Engineer: The target is the molybdopterin synthase sulfur carrier subunit: MQVIRVHYWAAARSAAGVAEEDVDVPGPVTLADLRADLVRRHPESDRLADVIKVCSVVIGDRPVSSSDPGSVLVEPGDTVEFLPPFAGG

The starting antibody Fv, numbered sequentially along each chain, is: VH: QVQLVQSGAEVKKPGASVKVSCKGSGYTFTDYYMHWVRQAPGQRLEWIGEIEPEKGAKKYNQKFKGRVTLTVDISASTAYMELSSLRSEDTAVYYCARMSKFGPFYLDIWGQGTLVTVSS VL: DVVMTQSPLSLPVTPGEPASISCRSSQSIDWLDDFDYLNWYLQKPGQSPQLLIYGVSNRASGVPDRFSGSGSGTDFTLKISRVEAEDVGVYYCMQVGEKTDTFGQGTKVEIK

Here is the predicted structure of the unmutated complex.
Amino acid sequence: MQVIRVHYWAAARSAAGVAEEDVDVPGPVTLADLRADLVRRHPESDRLADVIKVCSVVIGDRPVSSSDPGSVLVEPGDTVEFLPPFAGG
Amino acid sequence: QVQLVQSGAEVKKPGASVKVSCKGSGYTFTDYYMHWVRQAPGQRLEWIGEIEPEKGAKKYNQKFKGRVTLTVDISASTAYMELSSLRSEDTAVYYCARMSKFGPFYLDIWGQGTLVTVSS
Amino acid sequence: DVVMTQSPLSLPVTPGEPASISCRSSQSIDWLDDFDYLNWYLQKPGQSPQLLIYGVSNRASGVPDRFSGSGSGTDFTLKISRVEAEDVGVYYCMQVGEKTDTFGQGTKVEIK
């Protein structure tokens, strides 16, 4: 079974309640579906959906465009970093 | 062959509890959310809740909050729904249904249903 | 909580006629990334529900092309271009939400 490793930074870490988690996947998933699953697996969080919407995303060593997350694939073995914008500026 | 097989019909008195089981086979149990849905005679489908089997995260329809408990036994590939303080209006067919953790998000395989009858 | 309202609740049709079923949500259901996680199910008499349409407009495997879905935001529609006798049953829309999932009331389609 392959995994996608997820890292949450700053406000995303606070919203998720963990710094990282592994997500078991049967194959490639879209970034949109991954984000939706991550929000759904943290139902006690009131803020994760709102924070994750505005995060910059890095997959492996590559920043990805968040303008069309439905077209971005995440492969088993990838690490996905969620980096919220810096508050105040 | 992917299947969800539920426990048999139950007859209960008001105030009792019922625990319905749903055994999955033919797939990796922890790859799917398990949903519970009920249908009173002649009535609509009503979502009860969902459980994520790996980490145990649960969501409940607020109508059932405090009366419903969802659990899993991963080693038996079995999900359970317990409904307490039964009333006559809880008479329904109770379904389990699985949903992929990663889209598309839909209930693809349903159990056969378990009739729970609440009567004095 | 999101409320899903279907209309009509009862839809008698003559075989070969089109049918149209509306599903309206009490609030926008695109809670993340502008995707509407809205599905349609058919429950034939005496059977468990079965998937027809997922993600608004995608037909599930084995579903005839006479079934189509459309809509966005709060207004969604299932259309059957030519109703056949085997299409009788209760049709449900379902939203898959951030915190809760909700079915519509159902639309009973029956041959007139």

Analyst: Every structure and binding effect we discuss is a computational prediction, not a measurement.

Engineer: The first design is VH G103L, in CDR-H3, where Gly103 only grazes target Asp33. What does leucine do?

Analyst: It is predicted to bind worse, so the starting Fv remains the parent sequence. The complex cannot be modelled reliably, leaving no new contacts to interpret. The loop may need glycine's small size or backbone freedom.

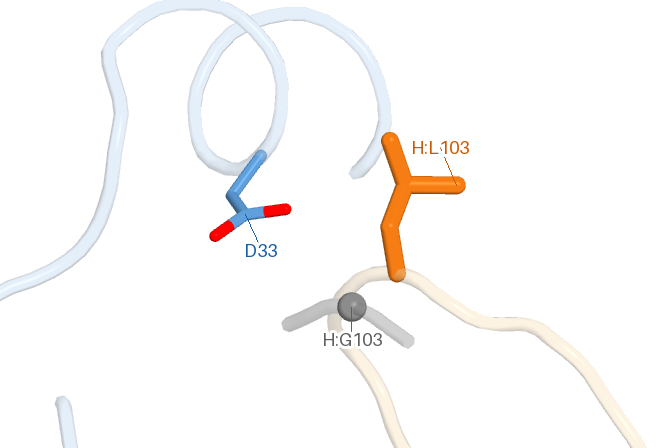
VH G103L is shown near target Asp33, with the old residue gray, the new one orange and the target blue. Here and below, any dashes link polar atoms that lie close in one sampled model; some don't hold up in repeat predictions, and the text doesn't count them.

Engineer: What about VH K58T? In CDR-H2, Lys58 just brushes target Pro43.

Analyst: The swap is predicted to be neutral and is not kept. Thr58 has no lasting contact with the target, which suggests that the lysine's light touch contributes little.

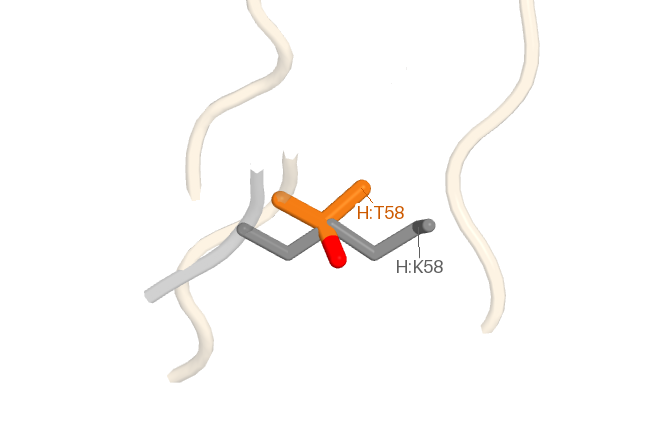
VH K58T is shown with no target residue close enough to draw.

Engineer: VH Asp31, in CDR-H1, makes no consistent target contact. How does D31Y fare?

Analyst: It is predicted to bind better and becomes the parent sequence. Tyr31 lies against target Asp24, Val25 and Pro26 and hydrogen-bonds to the Val25 backbone. Target Arg41 gains a salt bridge from VH Glu54 and packing from VH Lys55 and Ala57, while VH Phe105 leaves target Asp37 and VL Tyr37 leaves target Ala36. The ring probably helps by covering surface that aspartate leaves unused.

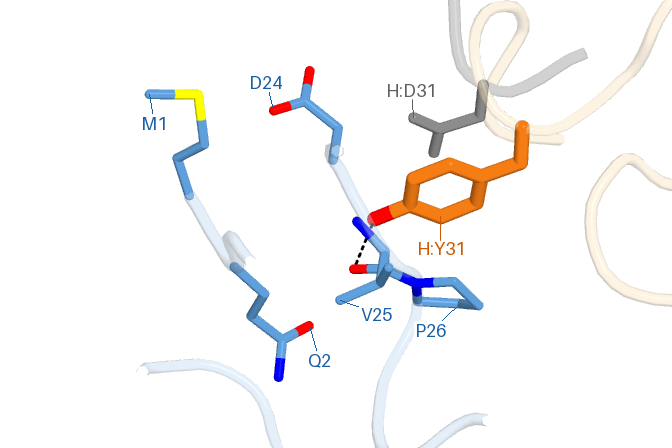
VH D31Y is shown with target Met1, Gln2, Asp24, Val25 and Pro26.

Engineer: And VL F35Y, in CDR-L1? In this parent sequence, Phe35 has no stable partner on the target.

Analyst: Predicted binding is unchanged, so phenylalanine stays. Tyr35 finds no partner either, which may explain the indifference. Elsewhere, VH Lys55 gains a hydrogen bond to target His42, and VH Phe102 loses contact with target Val23.

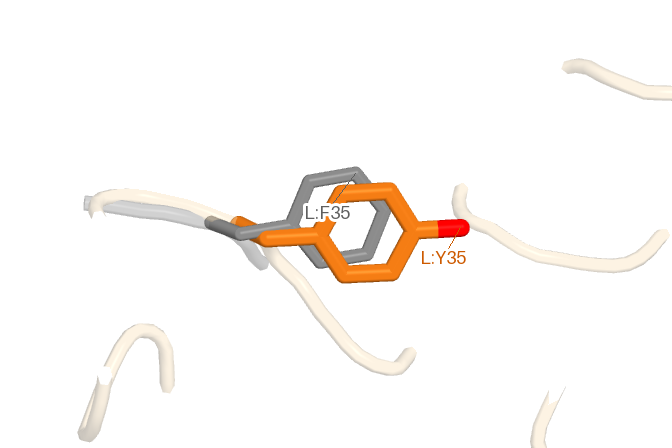
VL F35Y appears without any target residue in drawing range.

Engineer: VH K58Q puts glutamine where lysine skims target Pro43. Does that matter?

Analyst: It is expected neither to help nor to hurt, and is set aside. Gln58 skims the same proline, as fits a peripheral position, and VH Glu52 picks up a salt bridge to target Arg41.

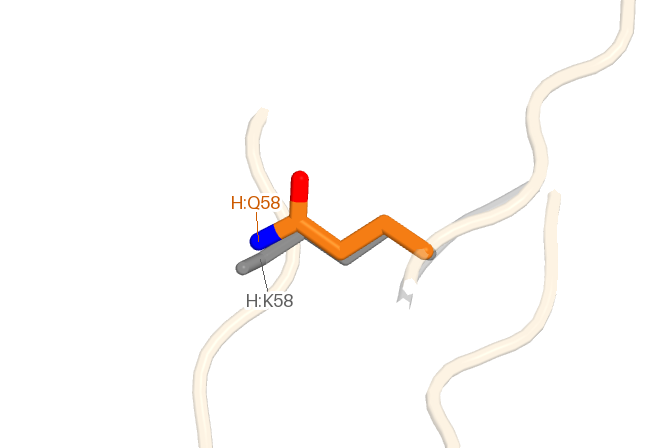
VH K58Q is shown with no target residue near enough to include.

Engineer: In CDR-L3, VL Gly97 hydrogen-bonds through its backbone to target Arg40. What happens with G97E?

Analyst: This swap is expected to hurt and is dropped. The backbone bond survives, but VH Lys59 no longer rests on Arg40, and the salt bridge to target Arg35 passes from VL Asp33 to VL Asp34. Accommodating the long glutamate may disturb its neighbours.

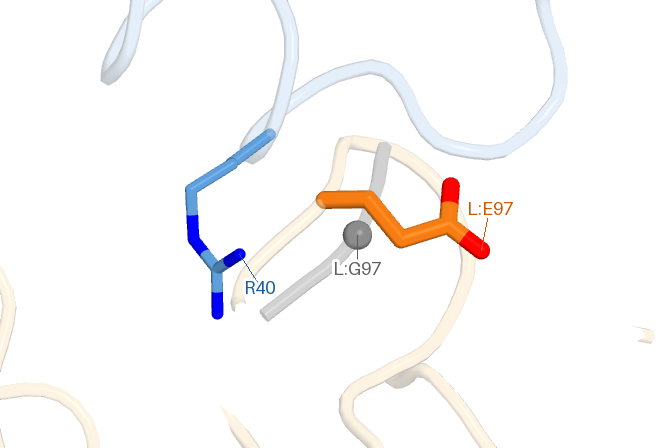
VL G97E is shown beside target Arg40.

Engineer: VL G97D places a shorter acid at that backbone contact with target Arg40. How does it compare with glycine?

Analyst: It is predicted to be tolerated, without gain, so glycine stays. The bond persists, VH Lys59 and VL Trp31 lose their packing against Arg40, and VH Phe102 reaches target Asp33 and Asp37. Charge alone therefore seems not to explain the glutamate result. Length may, though the contacts do not settle it.

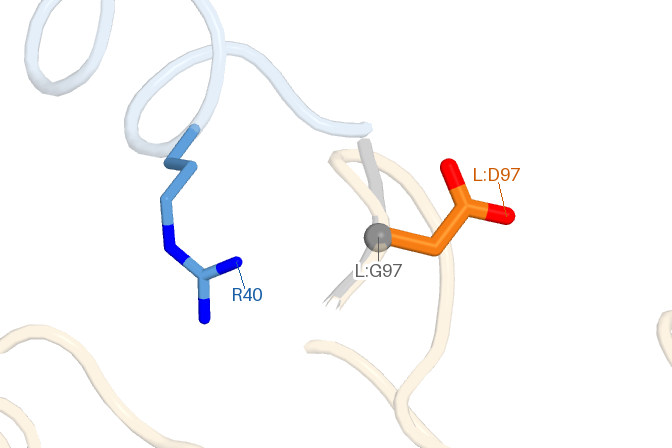
VL G97D is shown next to target Arg40.

Engineer: VL Leu32, in CDR-L1, sits against target Arg35, Ala36 and Lys53. What does L32H do?

Analyst: The design is predicted to bind worse, and leucine is retained. His32 keeps the Arg35 and Ala36 contacts and hydrogen-bonds to the backbone of target Ala32, but loses Lys53, while VL Trp31 loses Ala36. The new bond apparently cannot replace leucine's nonpolar fit against these helices.

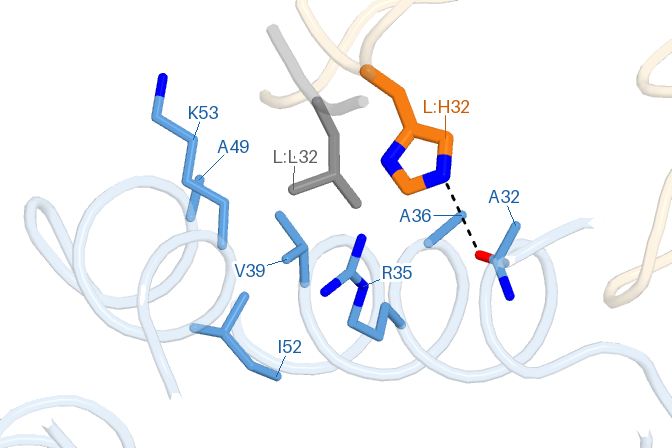
VL L32H is shown among target residues including Ala32, Arg35, Ala36 and Lys53.

Engineer: VL Asp101, in CDR-L3, forms a salt bridge with target Arg40. What about D101Y?

Analyst: That is predicted to be severely damaging and is discarded. No dependable model of the complex emerges. The likely cause is the loss of a charge partner for Arg40, perhaps compounded by crowding from the ring.

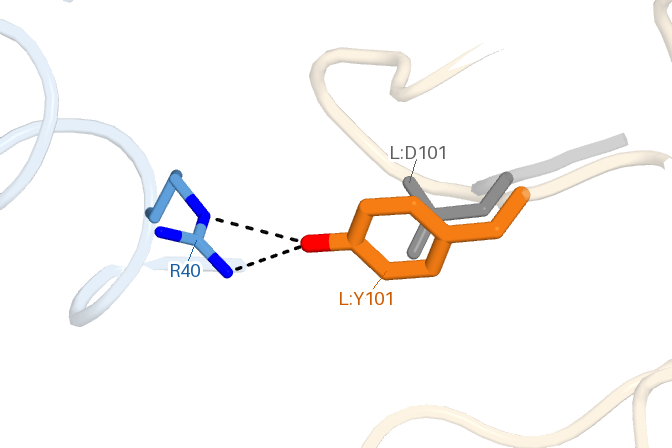
VL D101Y is shown with target Arg40.

Engineer: In the same loop, VL Lys99 pairs with target Asp46 and hydrogen-bonds to the backbones of Pro43 and Ser45. How does K99R do?

Analyst: It is predicted to bind about equally well, and lysine stays. Arg99 keeps the Asp46 bridge and Ser45 bond but loses the Pro43 bond. Elsewhere, VH Glu52 pairs with target Arg41 and VH Phe102 meets target Asp37. Either positive side chain seems to serve.

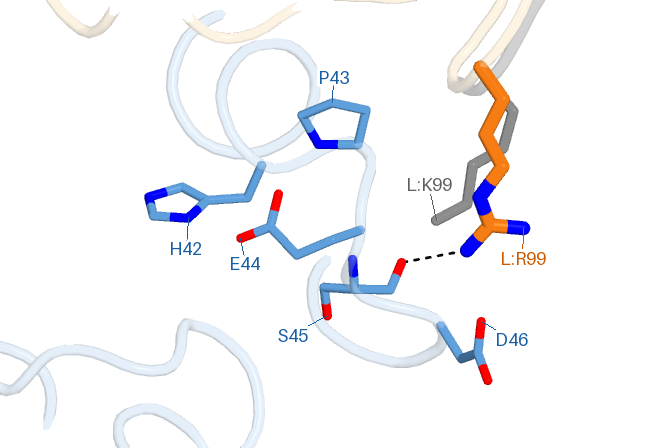
VL K99R is shown along the target loop from His42 to Asp46.

Engineer: VL L32D puts an acid where leucine contacts target Arg35, Ala36 and Lys53. What follows?

Analyst: It is expected to hurt, so the parent sequence stands. Asp32 only grazes target Ala32 and Ala36 and bridges to neither basic residue, although VH Phe102 gains contact with target Asp37. Together with histidine, this points to a need for hydrophobic packing here.

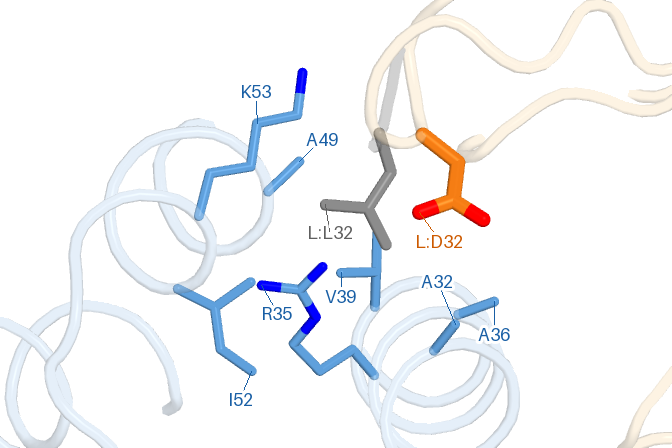
VL L32D is shown with target residues including Ala32, Arg35, Ala36 and Lys53.

Engineer: What about VL G97S, at the glycine whose backbone bonds to target Arg40?

Analyst: Serine is predicted to be tolerated but no better, and is not adopted. The bond remains, and VH Phe102 again touches target Asp37. A short side chain plausibly fits without adding much to a backbone interaction.

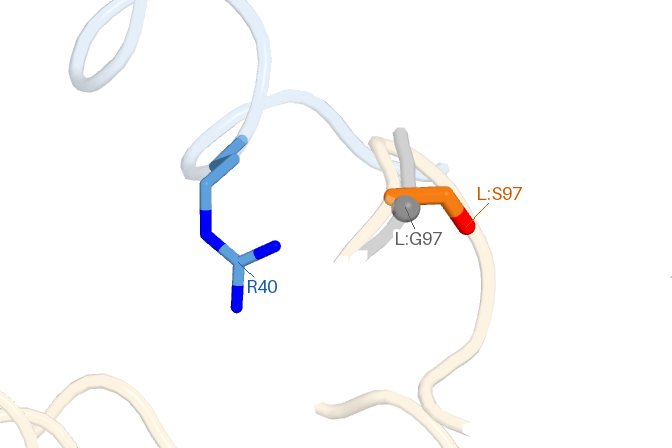
VL G97S is shown alongside target Arg40.

Engineer: In CDR-H3, VH Lys101 rests on target Asp37, close to the similarly charged target Arg41. What does K101R bring?

Analyst: It is predicted to bind far better, and joins VH D31Y in the parent sequence. Arg101 keeps the packing and adds a salt bridge to Asp37, though it is still near Arg41. VH Glu52 also pairs with Arg41, VH Lys55 bonds to that residue's backbone, and VH Glu54 meets target Val23. Arginine's longer reach and broad charged tip probably engage Asp37 better, and may help seat CDR-H2.

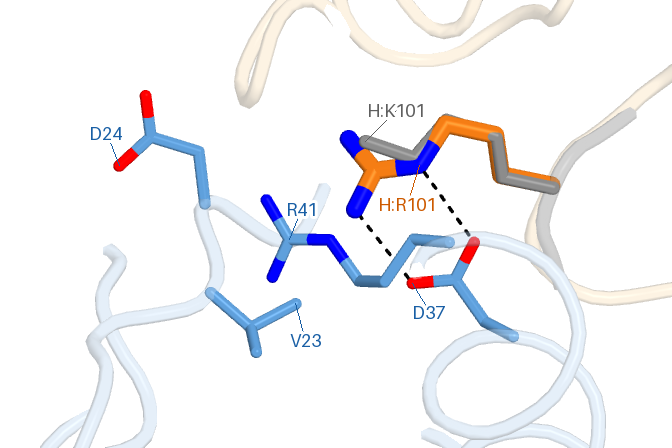
VH K101R is shown with target Val23, Asp24, Asp37 and Arg41.

Engineer: VL Glu98, in CDR-L3, leans on target Val39. How does E98I compare?

Analyst: No real change in binding is expected, so glutamate stays. Ile98 also leans on Val39, suggesting that either side chain supplies enough contact. Packing on target Arg40 is gained by VH Phe105 and lost by VH Lys59, and VL Lys99 loses its bond to target Ser45.

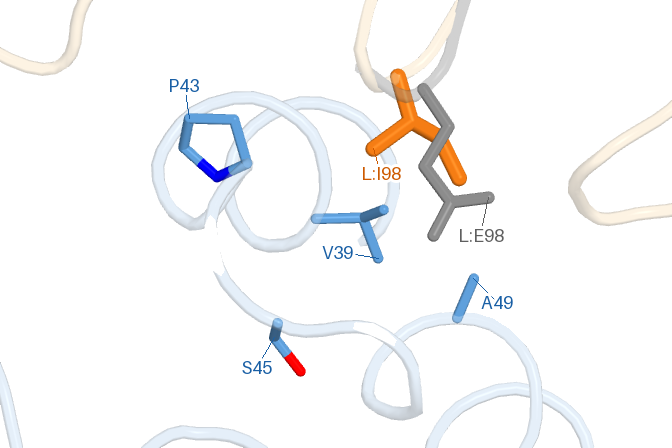
VL E98I is shown with target Val39, Pro43, Ser45 and Ala49.

Engineer: VH Tyr33, in CDR-H1, hydrogen-bonds to target Asp37 and lies against target Arg40. And with Y33D?

Analyst: The swap is predicted to be neutral and is not carried forward. The new aspartate trades both contacts for a salt bridge to Arg40, and VH Lys59 bonds to that arginine's backbone. The gains and losses seem to cancel.

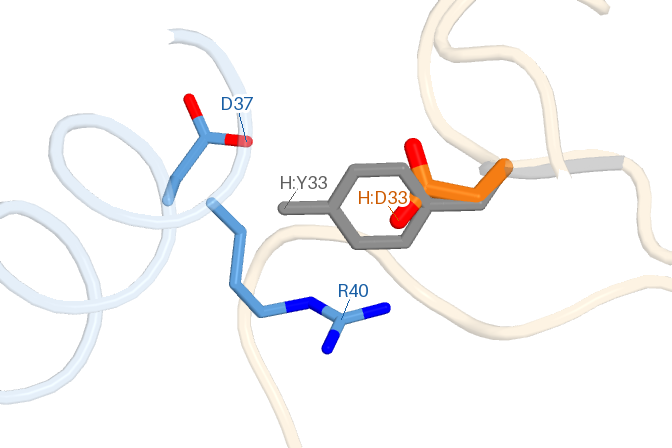
VH Y33D is shown with target Asp37 and Arg40.

Engineer: How does VL F35Y behave in the current parent sequence, where Phe35 still lacks a lasting target contact?

Analyst: It is again predicted to be tolerated without benefit, and is left out. Tyr35 also stays unengaged, so its hydroxyl presumably has little to offer.

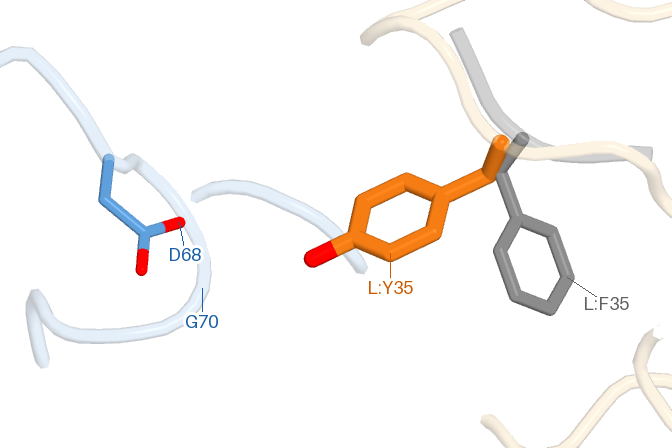
VL F35Y is shown with target Asp68 and Gly70.

Engineer: VH K58A trims the lysine that brushes target Pro43. What is the effect?

Analyst: Predicted binding holds level, and lysine stays. Ala58 still brushes Pro43. VH Glu52 gains packing on target Arg41, VH Lys55 exchanges packing on target His42 for a bridge to Glu44, and VH Lys59 loses packing on target Arg40. As with threonine and glutamine, this side chain appears to matter little.

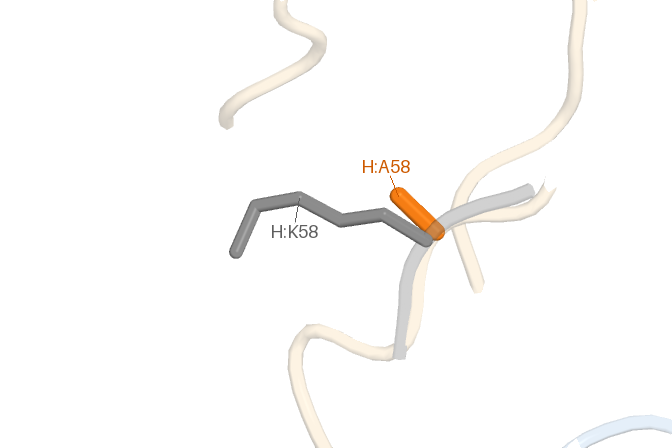
VH K58A is shown with no target residue within drawing distance.

Engineer: VH Tyr31 covers target Asp24, Val25 and Pro26 and bonds to the Val25 backbone. What does Y31F do?

Analyst: It is predicted to bind about as well, so tyrosine remains. Phe31 loses the hydrogen bond but covers the same residues, plus target Met1. That suggests the ring matters more than the hydroxyl.

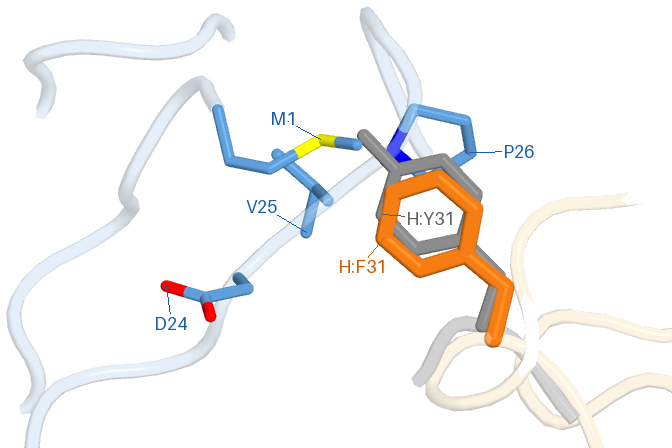
VH Y31F is shown with target Met1, Asp24, Val25 and Pro26.

Engineer: Which design is best overall?

Analyst: VH D31Y/K101R, with VL unchanged, is predicted to bind far better than the start and has a confidently modelled interface: VH: QVQLVQSGAEVKKPGASVKVSCKGSGYTFTYYYMHWVRQAPGQRLEWIGEIEPEKGAKKYNQKFKGRVTLTVDISASTAYMELSSLRSEDTAVYYCARMSRFGPFYLDIWGQGTLVTVSS VL: DVVMTQSPLSLPVTPGEPASISCRSSQSIDWLDDFDYLNWYLQKPGQSPQLLIYGVSNRASGVPDRFSGSGSGTDFTLKISRVEAEDVGVYYCMQVGEKTDTFGQGTKVEIK

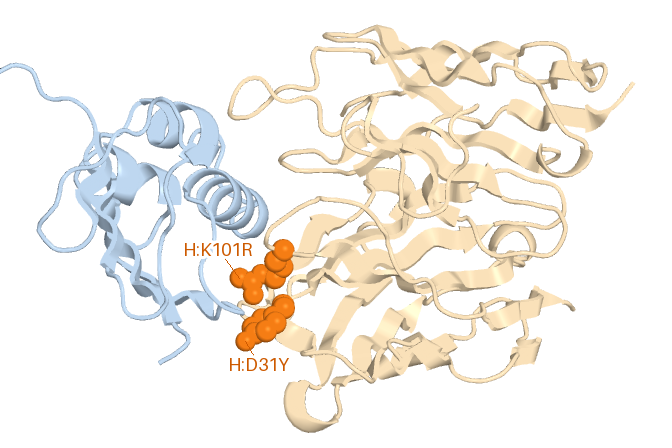
The whole complex shows the target in pale blue and the binder in pale orange, with the VH D31Y/K101R side chains as orange spheres.

Engineer: What does this target want from a binder?

Analyst: The predictions favor an aromatic ring at VH 31 over target Asp24 to Pro26, and arginine at VH 101 against target Asp37. They also favor acids facing the target's arginines: VL Asp101 and VH Glu50 at Arg40, VH Glu52 and Glu54 at Arg41, and VL Asp33 at Arg35. Of those acids, only VL Asp101 is probed by a swap.

Hydrophobic leucine is preferred at VL 32, against target Arg35 and Ala36, while lysine or arginine suits VL 99, opposite target Asp46. VH Phe102 and VL Trp31 supply further modelled packing, though neither is varied. VH 33, VH 58, VL 35 and VL 98 accept the swaps tried without predicted gain.

The predictions argue most strongly against tyrosine in place of VL Asp101, and also against histidine or aspartate at VL 32, leucine at VH Gly103, and glutamate at VL 97, where shorter side chains are tolerated.